# Fitting an antibody Fv to a streptococcal XRE family regulator

The target is an XRE family transcriptional regulator from Streptococcus, or possibly one domain of it: MTQSHLKELRRAQKLTQEELASRTGISVRTIARYEKDASMLRRAKYDTLKEIAEQLSVTVNDIFT

The starting binder is an antibody Fv: VH: QVQLVQSGAEVKKPGASVKVSCKASGYTFTELPMNWVRQAPGQGLEWMGEIDPFNGYTYYDEKFQGRVTMTRDTSISTAYMELSRLRSDDTAVYYCAREGGDHDLSLAYWGQGTTVTVSS VL: DIQMTQSPSFLSASVGDRVTITCRASQSISSYLAWYQQKPEKAPKRLIYKASTLDSGVPSRFSGSGSGTEFTLTISSLQPEDFATYYCQQYWSAYSTFGQGTKLEIK

Modelled complex:
């Protein structure tokens, strides 16, 4: 199954899923889902995607490329 | 109104498999993950895993990895949980449960439960 | 796995009593905690989610509080229909876990 680009971007910042969760206020469970299931990430609310992108110092588009 | 209706009770021998169904109504089945939770007699609740019915992707608790398979049939709004290589300590009530949605991953709606008894 | 520990495991109380049940997580779960009520031979029913948000149709005598690692469920004036087993659940981590349960019995 194809993972989202989110995992690669997170690991590039040397963050665990738990650290990203802490920074964004988004649960580890939601981050794990988004990393495993790209279609669920694409269905996420824009404000959620924006918060993730900000904590990773990327744009929302970078998450999907 | 959201309703989850599960298949009937099962009696199995050790080493067999069981497949429990959960038919959903009252919402768009593909929009929200379905979870499976079990409860052994006199014991607490144990989360088994989830399925995204949109594409069939699954996430299982490590304890069940390799023995559990969660699937769905979107044409009949039905989720399935199959547990293989059954042991006596798999005797439990198995529940399907749907999340609250909108980032609420807690379990808002529950099926009635399916009793699975594993005995020699 | 995040371990969820409830206390007490058993609680005996009278109608009209104020009851408090505690749930402790082995690590921070922010506010990603839910409370469930379960009566014998019935499915669990969600009471509270996100630590303190009361589910629709749940009586206002139920309340939840806490964040991080310590959480409480309070029933302000116990009613006969409140005798049940109560479970907390964390949904912070990738693998959800439940507390072992608190059985609330009539005194």
């Amino acid at each position: 199954m194809t993972q989202s680009h989110l995992k690669e971007l997170r690991r590039a910042q040397k963050l665990t899923q738990e650290e990203l969760a802490s920074r964004t206020g988004i649960s580890v469970r939601t981050i794990a889902r988004y990393e495993k299931d790209a279609s669920m990430l694409r269905r996420a609310k824009y404000d959620t995607l924006k918060e993730i992108a900000e904590q990773l110092s990327v744009t929302v588009n970078d998450i999907f490329t | 109104q959201v309703q989850l209706v599960q298949s009937g009770a099962e009696v199995k021998k050790p080493g067999a498999s069981v497949k429990v169904s959960c038919k959903a109504s009252g919402y768009t089945f593909t929009e929200l993950p379905m979870n499976w939770v079990r409860q052994a007699p006199g014991q607490g609740l144990e989360w088994m895993g989830e399925i995204d019915p949109f594409n069939g992707y699954t996430y299982y608790d490590e304890k069940f990895q390799g023995r559990v398979t969660m699937t769905r049939d979107t044409s009949i709004s039905t989720a399935y949980m199959e547990l293989s290589r059954l042991r006596s300590d798999d005797t439990a009530v198995y529940y399907c449960a749907r999340e609250g949605g909108d980032h609420d991953l807690s379990l808002a709606y529950w099926g009635q439960g399916t009793t699975v008894t594993v005995s020699s | 796995d995040i371990q969820m520990t409830q206390s007490p495991s058993f609680l005996s109380a009278s109608v009209g009593d104020r009851v408090t049940i505690t749930c402790r997580a082995s690590q921070s779960i922010s506010s990603y905690l839910a409370w469930y009520q379960q009566k014998p031979e019935k499915a669990p029913k969600r009471l509270i989610y996100k630590a303190s948000t009361l589910d629709s149709g749940v009586p206002s005598r139920f309340s939840g509080s806490g964040s991080g690692t310590e959480f409480t469920l309070t029933i302000s004036s116990l009613q006969p229909e409140d005798f049940a087993t109560y479970y907390c659940q964390q949904y912070w981590s990738a693998y959800s876990t439940f507390g072992q349960g608190t059985k609330l019995e009539i005194k």

Binder residues are marked HC (heavy chain) or LC (light chain) and numbered sequentially along each chain, not by an antibody scheme. Unmarked residues belong to the target. All structures and outcomes here are computed, with no measurement of binding behind them.

The site is largely helical and rich in positive charge. At its centre, Arg29 and Arg33 form salt bridges with HC Glu50 and HC Glu99. To one side, CDR-H2 covers Lys36, Asp37, Ser39, Met40 and Arg43. To the other, the light chain meets Glu18, Ala21 and the stretch from Gly25 to Val28. CDR-H3 also reaches Lys45 and Thr48.

Each candidate is compared with the working design, the best so far, which is initially the starting Fv.

## Candidate 1: HC L107F

HC Leu107, a CDR-H3 residue with no lasting target contact, becomes phenylalanine. The mutation is predicted to be neutral and is not kept.

The ring does not engage the target either. Elsewhere, LC Ala94 gains a backbone hydrogen bond to Arg29, while HC Glu99 loses its salt bridge to that arginine and HC Tyr59 leaves Lys36. These shifts may offset one another or simply matter little.

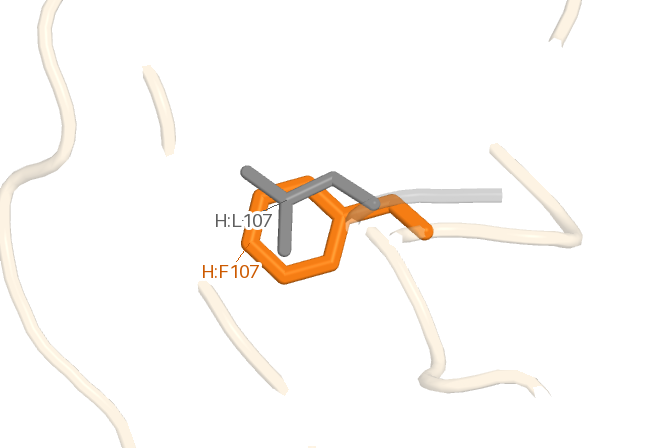
HC L107F has no target residue near enough to draw; close-ups show the old side chain in gray, the new in orange and target residues in blue. Throughout, dashed lines are the polar contacts of just the one model drawn; the discussion ignores those that don't recur across predictions.

## Candidate 2: HC P33Q and LC W92A

HC Pro33 in CDR-H1, which rests against Arg33 and Met40, becomes glutamine. Alanine replaces LC Trp92 in CDR-L3, which covers Ala21, Ser27 and Val28 and makes backbone-to-backbone hydrogen bonds with Val28 and Arg29. The pair is predicted to be strongly deleterious and is discarded.

The variant cannot be placed reliably on the target, so its contacts are unknown. Losing the broad indole surface is a plausible cause, although the glutamine may contribute.

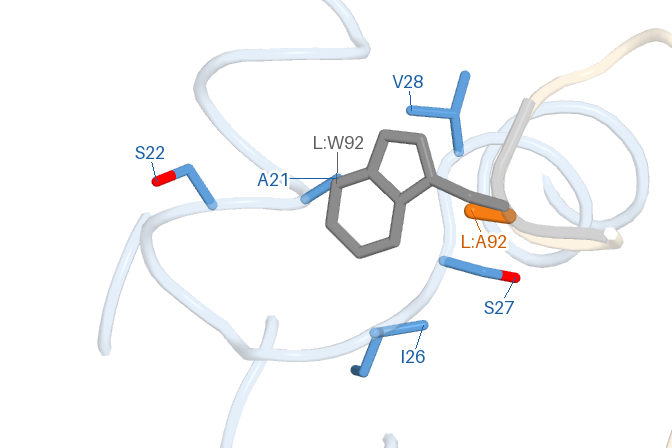
LC W92A is overlaid on the earlier design's pose, beside Ala21, Ser27 and Val28.

## Candidate 3: HC P33V and HC D52N

HC Pro33, against Arg33 and Met40, now becomes valine. Asparagine replaces HC Asp52 in CDR-H2, which touches Met40 and forms a salt bridge with Arg43 but lies close to the like charge of Asp37. Together they are predicted to boost binding, and both enter the working design.

Valine preserves the proline's packing, while asparagine trades the salt bridge for hydrogen bonds to Asp37 and Ser39. An amide can donate a hydrogen bond to a carboxylate that another acid would repel. This probably helps, though the effects of the two mutations cannot be separated.

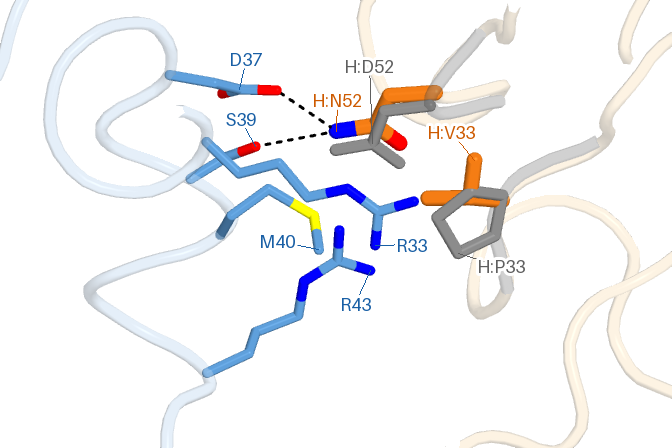
HC D52N and HC P33V are shown with Arg33, Asp37, Ser39, Met40 and Arg43.

## Candidate 4: HC L105T

Threonine replaces HC Leu105, which lies against Arg29 and Arg33 from CDR-H3. This mutation is predicted to be beneficial and is carried forward.

The threonine hydrogen-bonds to Arg29, and the backbone of LC Ala94 now does so too. A small hydroxyl-bearing side chain seems to suit this charged centre better than leucine, which offers a guanidinium group no polar partner.

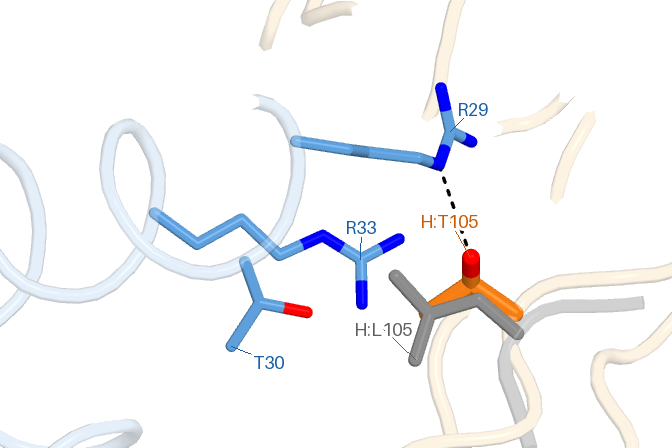
HC L105T appears beside Arg29, Thr30 and Arg33.

## Candidate 5: LC S93I

LC Ser93 in CDR-L3, which only grazes Val28 and Arg29, becomes isoleucine. The change is predicted to diminish binding, so serine stays.

Isoleucine packs against Val28, but Arg29 loses its hydrogen bonds to LC Ala94 and HC Thr105, the latter now merely resting on it. The added nonpolar contact apparently fails to repay the disturbance around the arginine.

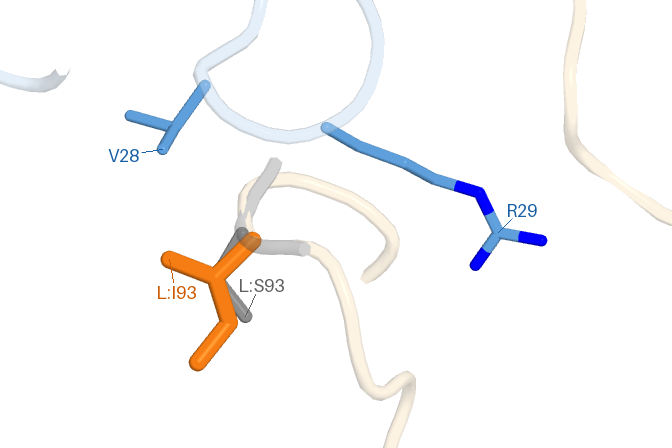
LC S93I is shown with Val28 and Arg29.

## Candidate 6: HC N55Y and LC A94F

Tyrosine replaces HC Asn55 in CDR-H2, a hydrogen-bond partner of Asp37 and Ser39. Phenylalanine replaces LC Ala94 in CDR-L3, whose backbone bonds to Arg29. The combination is predicted to diminish binding sharply and is dropped.

The tyrosine lies against Met1 and Asp37 without the former hydrogen bonds. The phenylalanine keeps the backbone bond and reaches Ala32, and LC Tyr32 gains contact with Ile26, but HC Thr105 loses its bond to Arg29. Exchanging polar bonds for packing is the likely cost, and either mutation could be responsible.

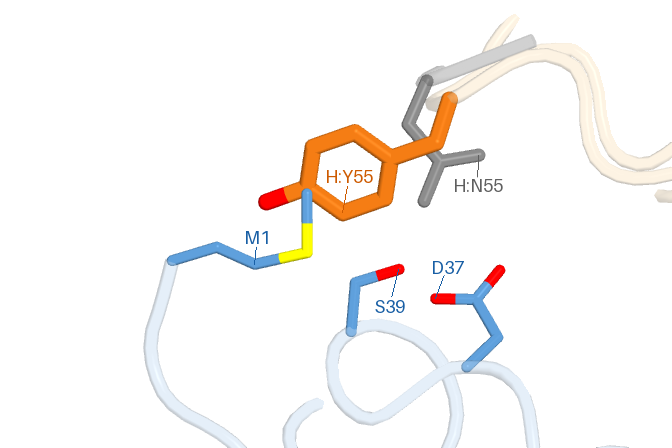
HC N55Y is drawn with Met1, Asp37 and Ser39.

## Candidate 7: LC Y32F

LC Tyr32 in CDR-L1 rests on Ser27 and hydrogen-bonds to the backbone of Gly25; phenylalanine removes its hydroxyl. The mutation is predicted to boost binding and joins the working design.

The bond to Gly25 disappears, and the ring packs against Ile26 as well as Ser27. A hydroxyl must shed water to bond at an interface, and this one may not have repaid that cost. The ring may also settle more freely without it.

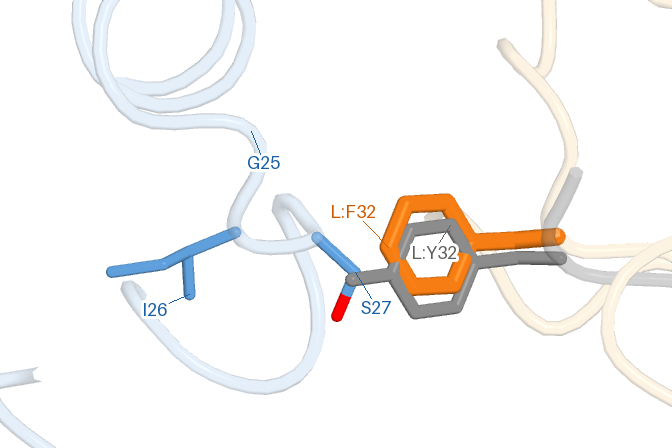
LC Y32F appears alongside Gly25, Ile26 and Ser27.

## Candidate 8: HC E50D and LC F32V

HC Glu50 in CDR-H2, salt-bridged to Arg29 and Arg33, shortens to aspartate. LC Phe32, against Ile26 and Ser27, shrinks to valine. A strongly deleterious effect is predicted, and neither is kept.

Aspartate still pairs with the same arginines, whereas valine reaches only Ser27. Reduced packing on the loop, less favorable geometry for the shorter acid, or both could account for the loss.

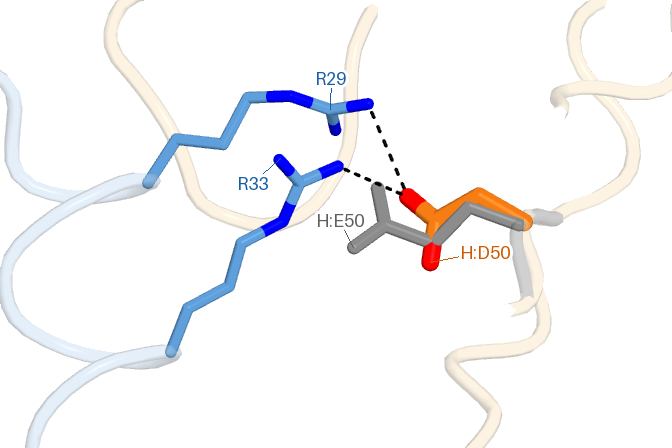
HC E50D is shown with Arg29 and Arg33.

## Candidate 9: HC E31Y and HC N35Y

Two CDR-H1 residues become tyrosine: HC Glu31, in marginal contact with Arg43, and HC Asn35, hydrogen-bonded to Arg29. The pair is predicted to be deleterious, leaving the working design unchanged.

HC Tyr31 remains at the fringe of Arg43, while HC Tyr35 bonds to Arg29 and Arg33. Arg29 also gains a hydrogen bond with LC Ser96 and backbone bonds with HC Thr105 and LC Ser93. However, it loses its salt bridges to HC Glu50 and HC Glu99, and HC Tyr59 leaves Lys36. Neutral partners may be a poor substitute for carboxylates here, although removing the charge of HC Glu31 could also matter.

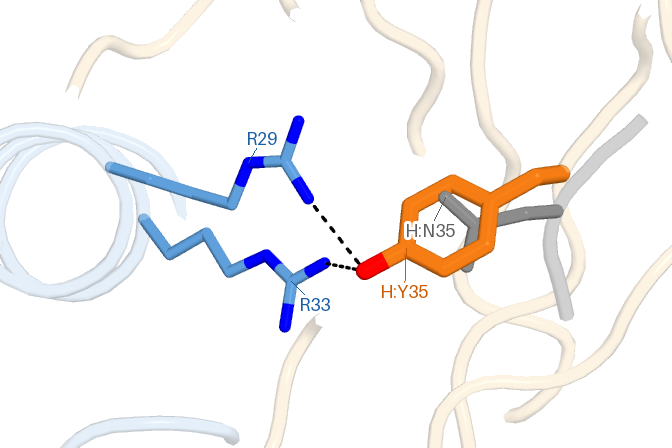
HC N35Y is drawn beside Arg29 and Arg33.

## Candidate 10: HC E31F

HC Glu31, at the edge of Arg43, now changes alone, to phenylalanine. This is predicted to diminish binding greatly, and glutamate is retained.

The ring packs against Arg43, and HC Glu99 loses its salt bridge to Arg29. That bridge also disappears in the neutral candidate 1, so contacts alone do not explain the size of the drop. The glutamate may supply longer-range attraction to this basic surface, which would fit the tyrosine result too.

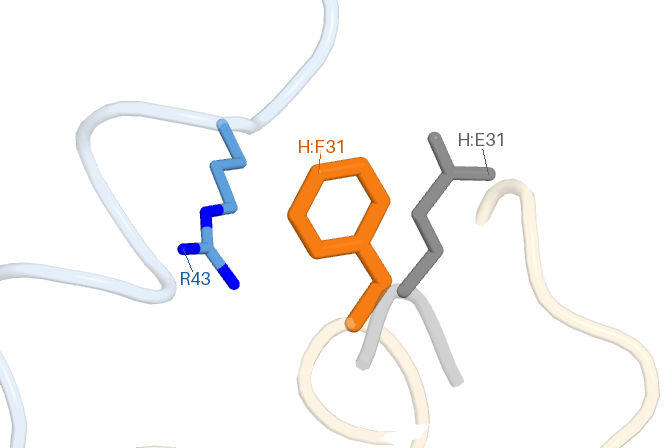
HC E31F is shown next to Arg43.

## Candidate 11: HC T105Q and LC S93W

Glutamine replaces HC Thr105, which hydrogen-bonds to Arg29, and tryptophan replaces LC Ser93, which brushes Val28 and Arg29. The candidate is predicted to be highly deleterious and is set aside.

Glutamine leans on Arg29 but bonds to Thr30 instead. Tryptophan contacts Glu18 and Val28, and HC Tyr59 loses Lys36. As in candidate 5, bulk at LC position 93 coincides with a lost bond to Arg29, though neither mutation can be singled out.

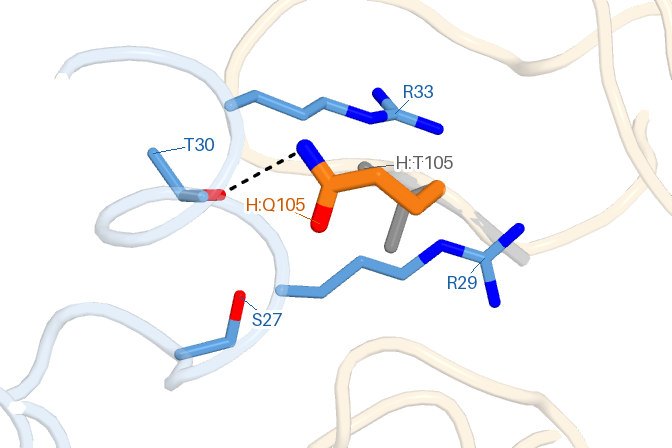
HC T105Q appears among Ser27, Arg29, Thr30 and Arg33.

## Candidate 12: HC N52H and LC S93D

HC Asn52, bonded to Asp37 and Ser39, becomes histidine, while LC Ser93, lightly touching Val28 and Arg29, becomes aspartate. These mutations are predicted to diminish binding and are not adopted.

Histidine gives up the hydrogen bonds and rests against Arg33, and the aspartate stays as peripheral as serine. HC Asp102 also loses contact with Lys45. The missing bonds to Asp37 and Ser39 offer the simplest explanation, but a cost from the new acid is possible.

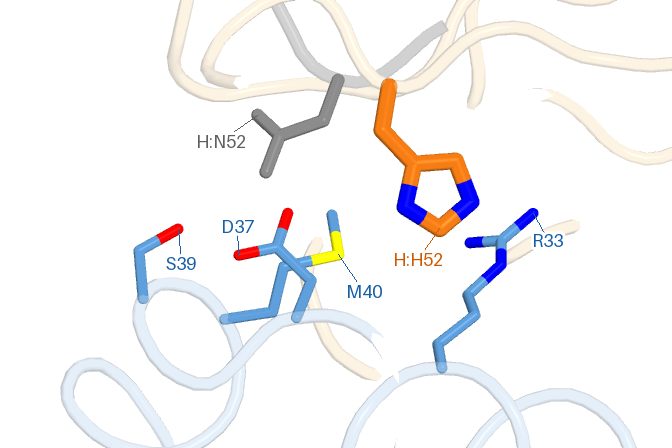
HC N52H is shown with Arg33, Asp37, Ser39 and Met40.

## Candidate 13: HC T105D

HC Thr105, hydrogen-bonded to Arg29, becomes aspartate, placing another acid by the central arginines. The predicted effect is deleterious, so threonine remains.

Aspartate forms a salt bridge with Arg33 and a hydrogen bond with Thr30, but only packs against Arg29, and HC Asp102 parts from Lys45. With HC Glu50 and HC Glu99 already serving the arginines, a further charge may cost more to bury than it returns. Like leucine and glutamine, aspartate also lacks threonine's bond to Arg29.

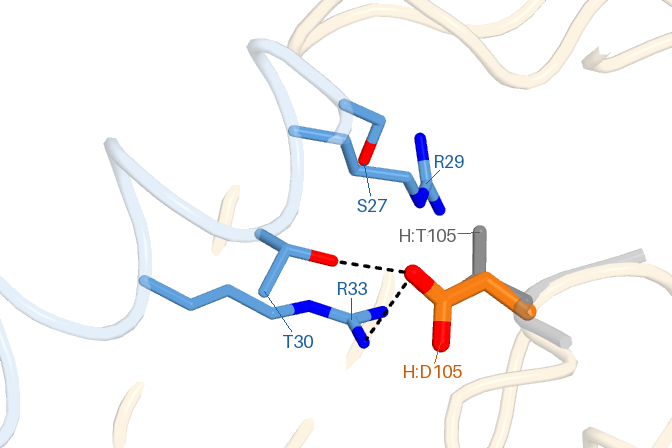
HC T105D is drawn with Ser27, Arg29, Thr30 and Arg33.

## Candidate 14: LC S96N

Asparagine replaces LC Ser96, a CDR-L3 residue that scarcely reaches Arg29. The mutation is predicted to be neutral, and the working design keeps serine.

The amide is just as loosely associated with Arg29, which suggests that this position tolerates a modest polar change without profiting from it.

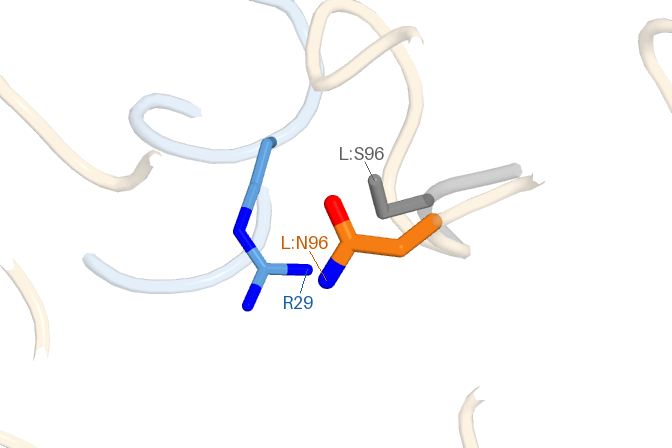
LC S96N appears near Arg29.

## Candidate 15: HC N55S and HC Y59Q

In CDR-H2, serine replaces HC Asn55, bonded to Asp37 and Ser39, and glutamine replaces HC Tyr59, which lies against Lys36. The pair is predicted to be beneficial, and both mutations are kept.

Serine retains the bond to Asp37, while glutamine hardly meets Lys36. HC Asp102 loses contact with Lys45, and LC Ala94 loses its backbone bond to Arg29. These contacts do not explain the gain, and neither mutation is tested alone.

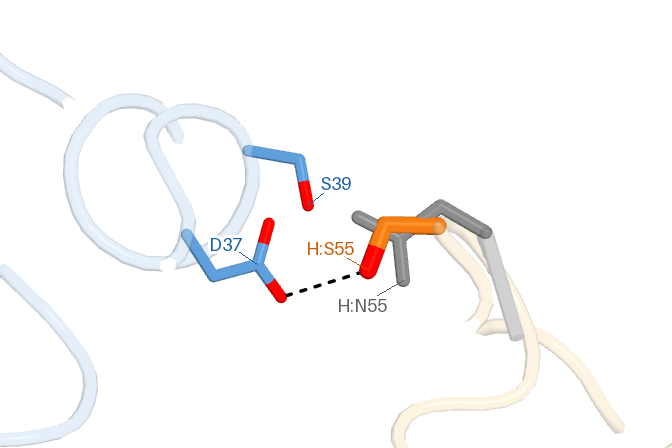
HC N55S is shown with Asp37 and Ser39.

## The resulting design

Candidate 15 is the best design overall: VH: QVQLVQSGAEVKKPGASVKVSCKASGYTFTELVMNWVRQAPGQGLEWMGEINPFSGYTQYDEKFQGRVTMTRDTSISTAYMELSRLRSDDTAVYYCAREGGDHDTSLAYWGQGTTVTVSS VL: DIQMTQSPSFLSASVGDRVTITCRASQSISSFLAWYQQKPEKAPKRLIYKASTLDSGVPSRFSGSGSGTEFTLTISSLQPEDFATYYCQQYWSAYSTFGQGTKLEIK

It carries HC P33V, D52N, N55S, Y59Q and L105T, together with LC Y32F. It is predicted to be far better than the starting Fv, and its interface is modelled with confidence.

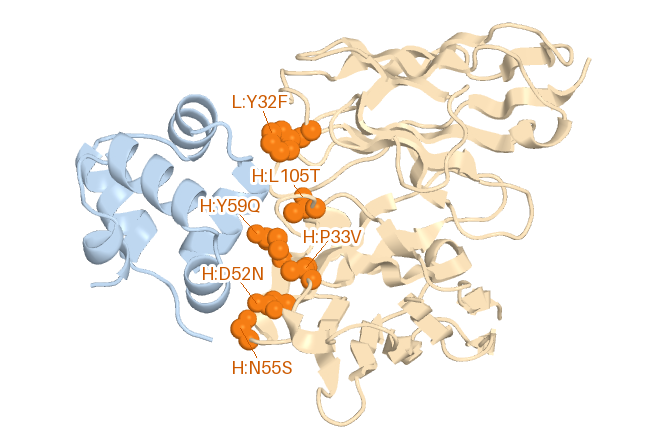
The final complex shows the target in pale blue, the binder in pale orange and the side chains that differ from the start as orange spheres.

## What this target wants from a binder

The predictions favor a polar setting for Arg29 and Arg33: glutamates at HC 50 and 99, with compact, neutral hydrogen-bond partners in HC Asn35 and HC Thr105. Near Asp37 and Ser39, they favor small uncharged donors such as HC Asn52 and HC Ser55.

Packing surrounds this centre. LC Trp92 and LC Phe32 cover the region around Ser27, and HC Val33 meets Arg33 and Met40. HC Phe54, HC Tyr57 and HC His103 extend the modelled interface, although no candidate varies them.

The predictions disfavor an aromatic in place of HC Glu31, an extra acid at HC 105 and bulk at LC 93. On the weaker evidence of paired mutations, they also disfavor rings at HC 35, 52 and 55 and the loss of rings at LC 32 and 92. Added contacts are a poor guide on this surface, especially when they displace the existing partners of Arg29.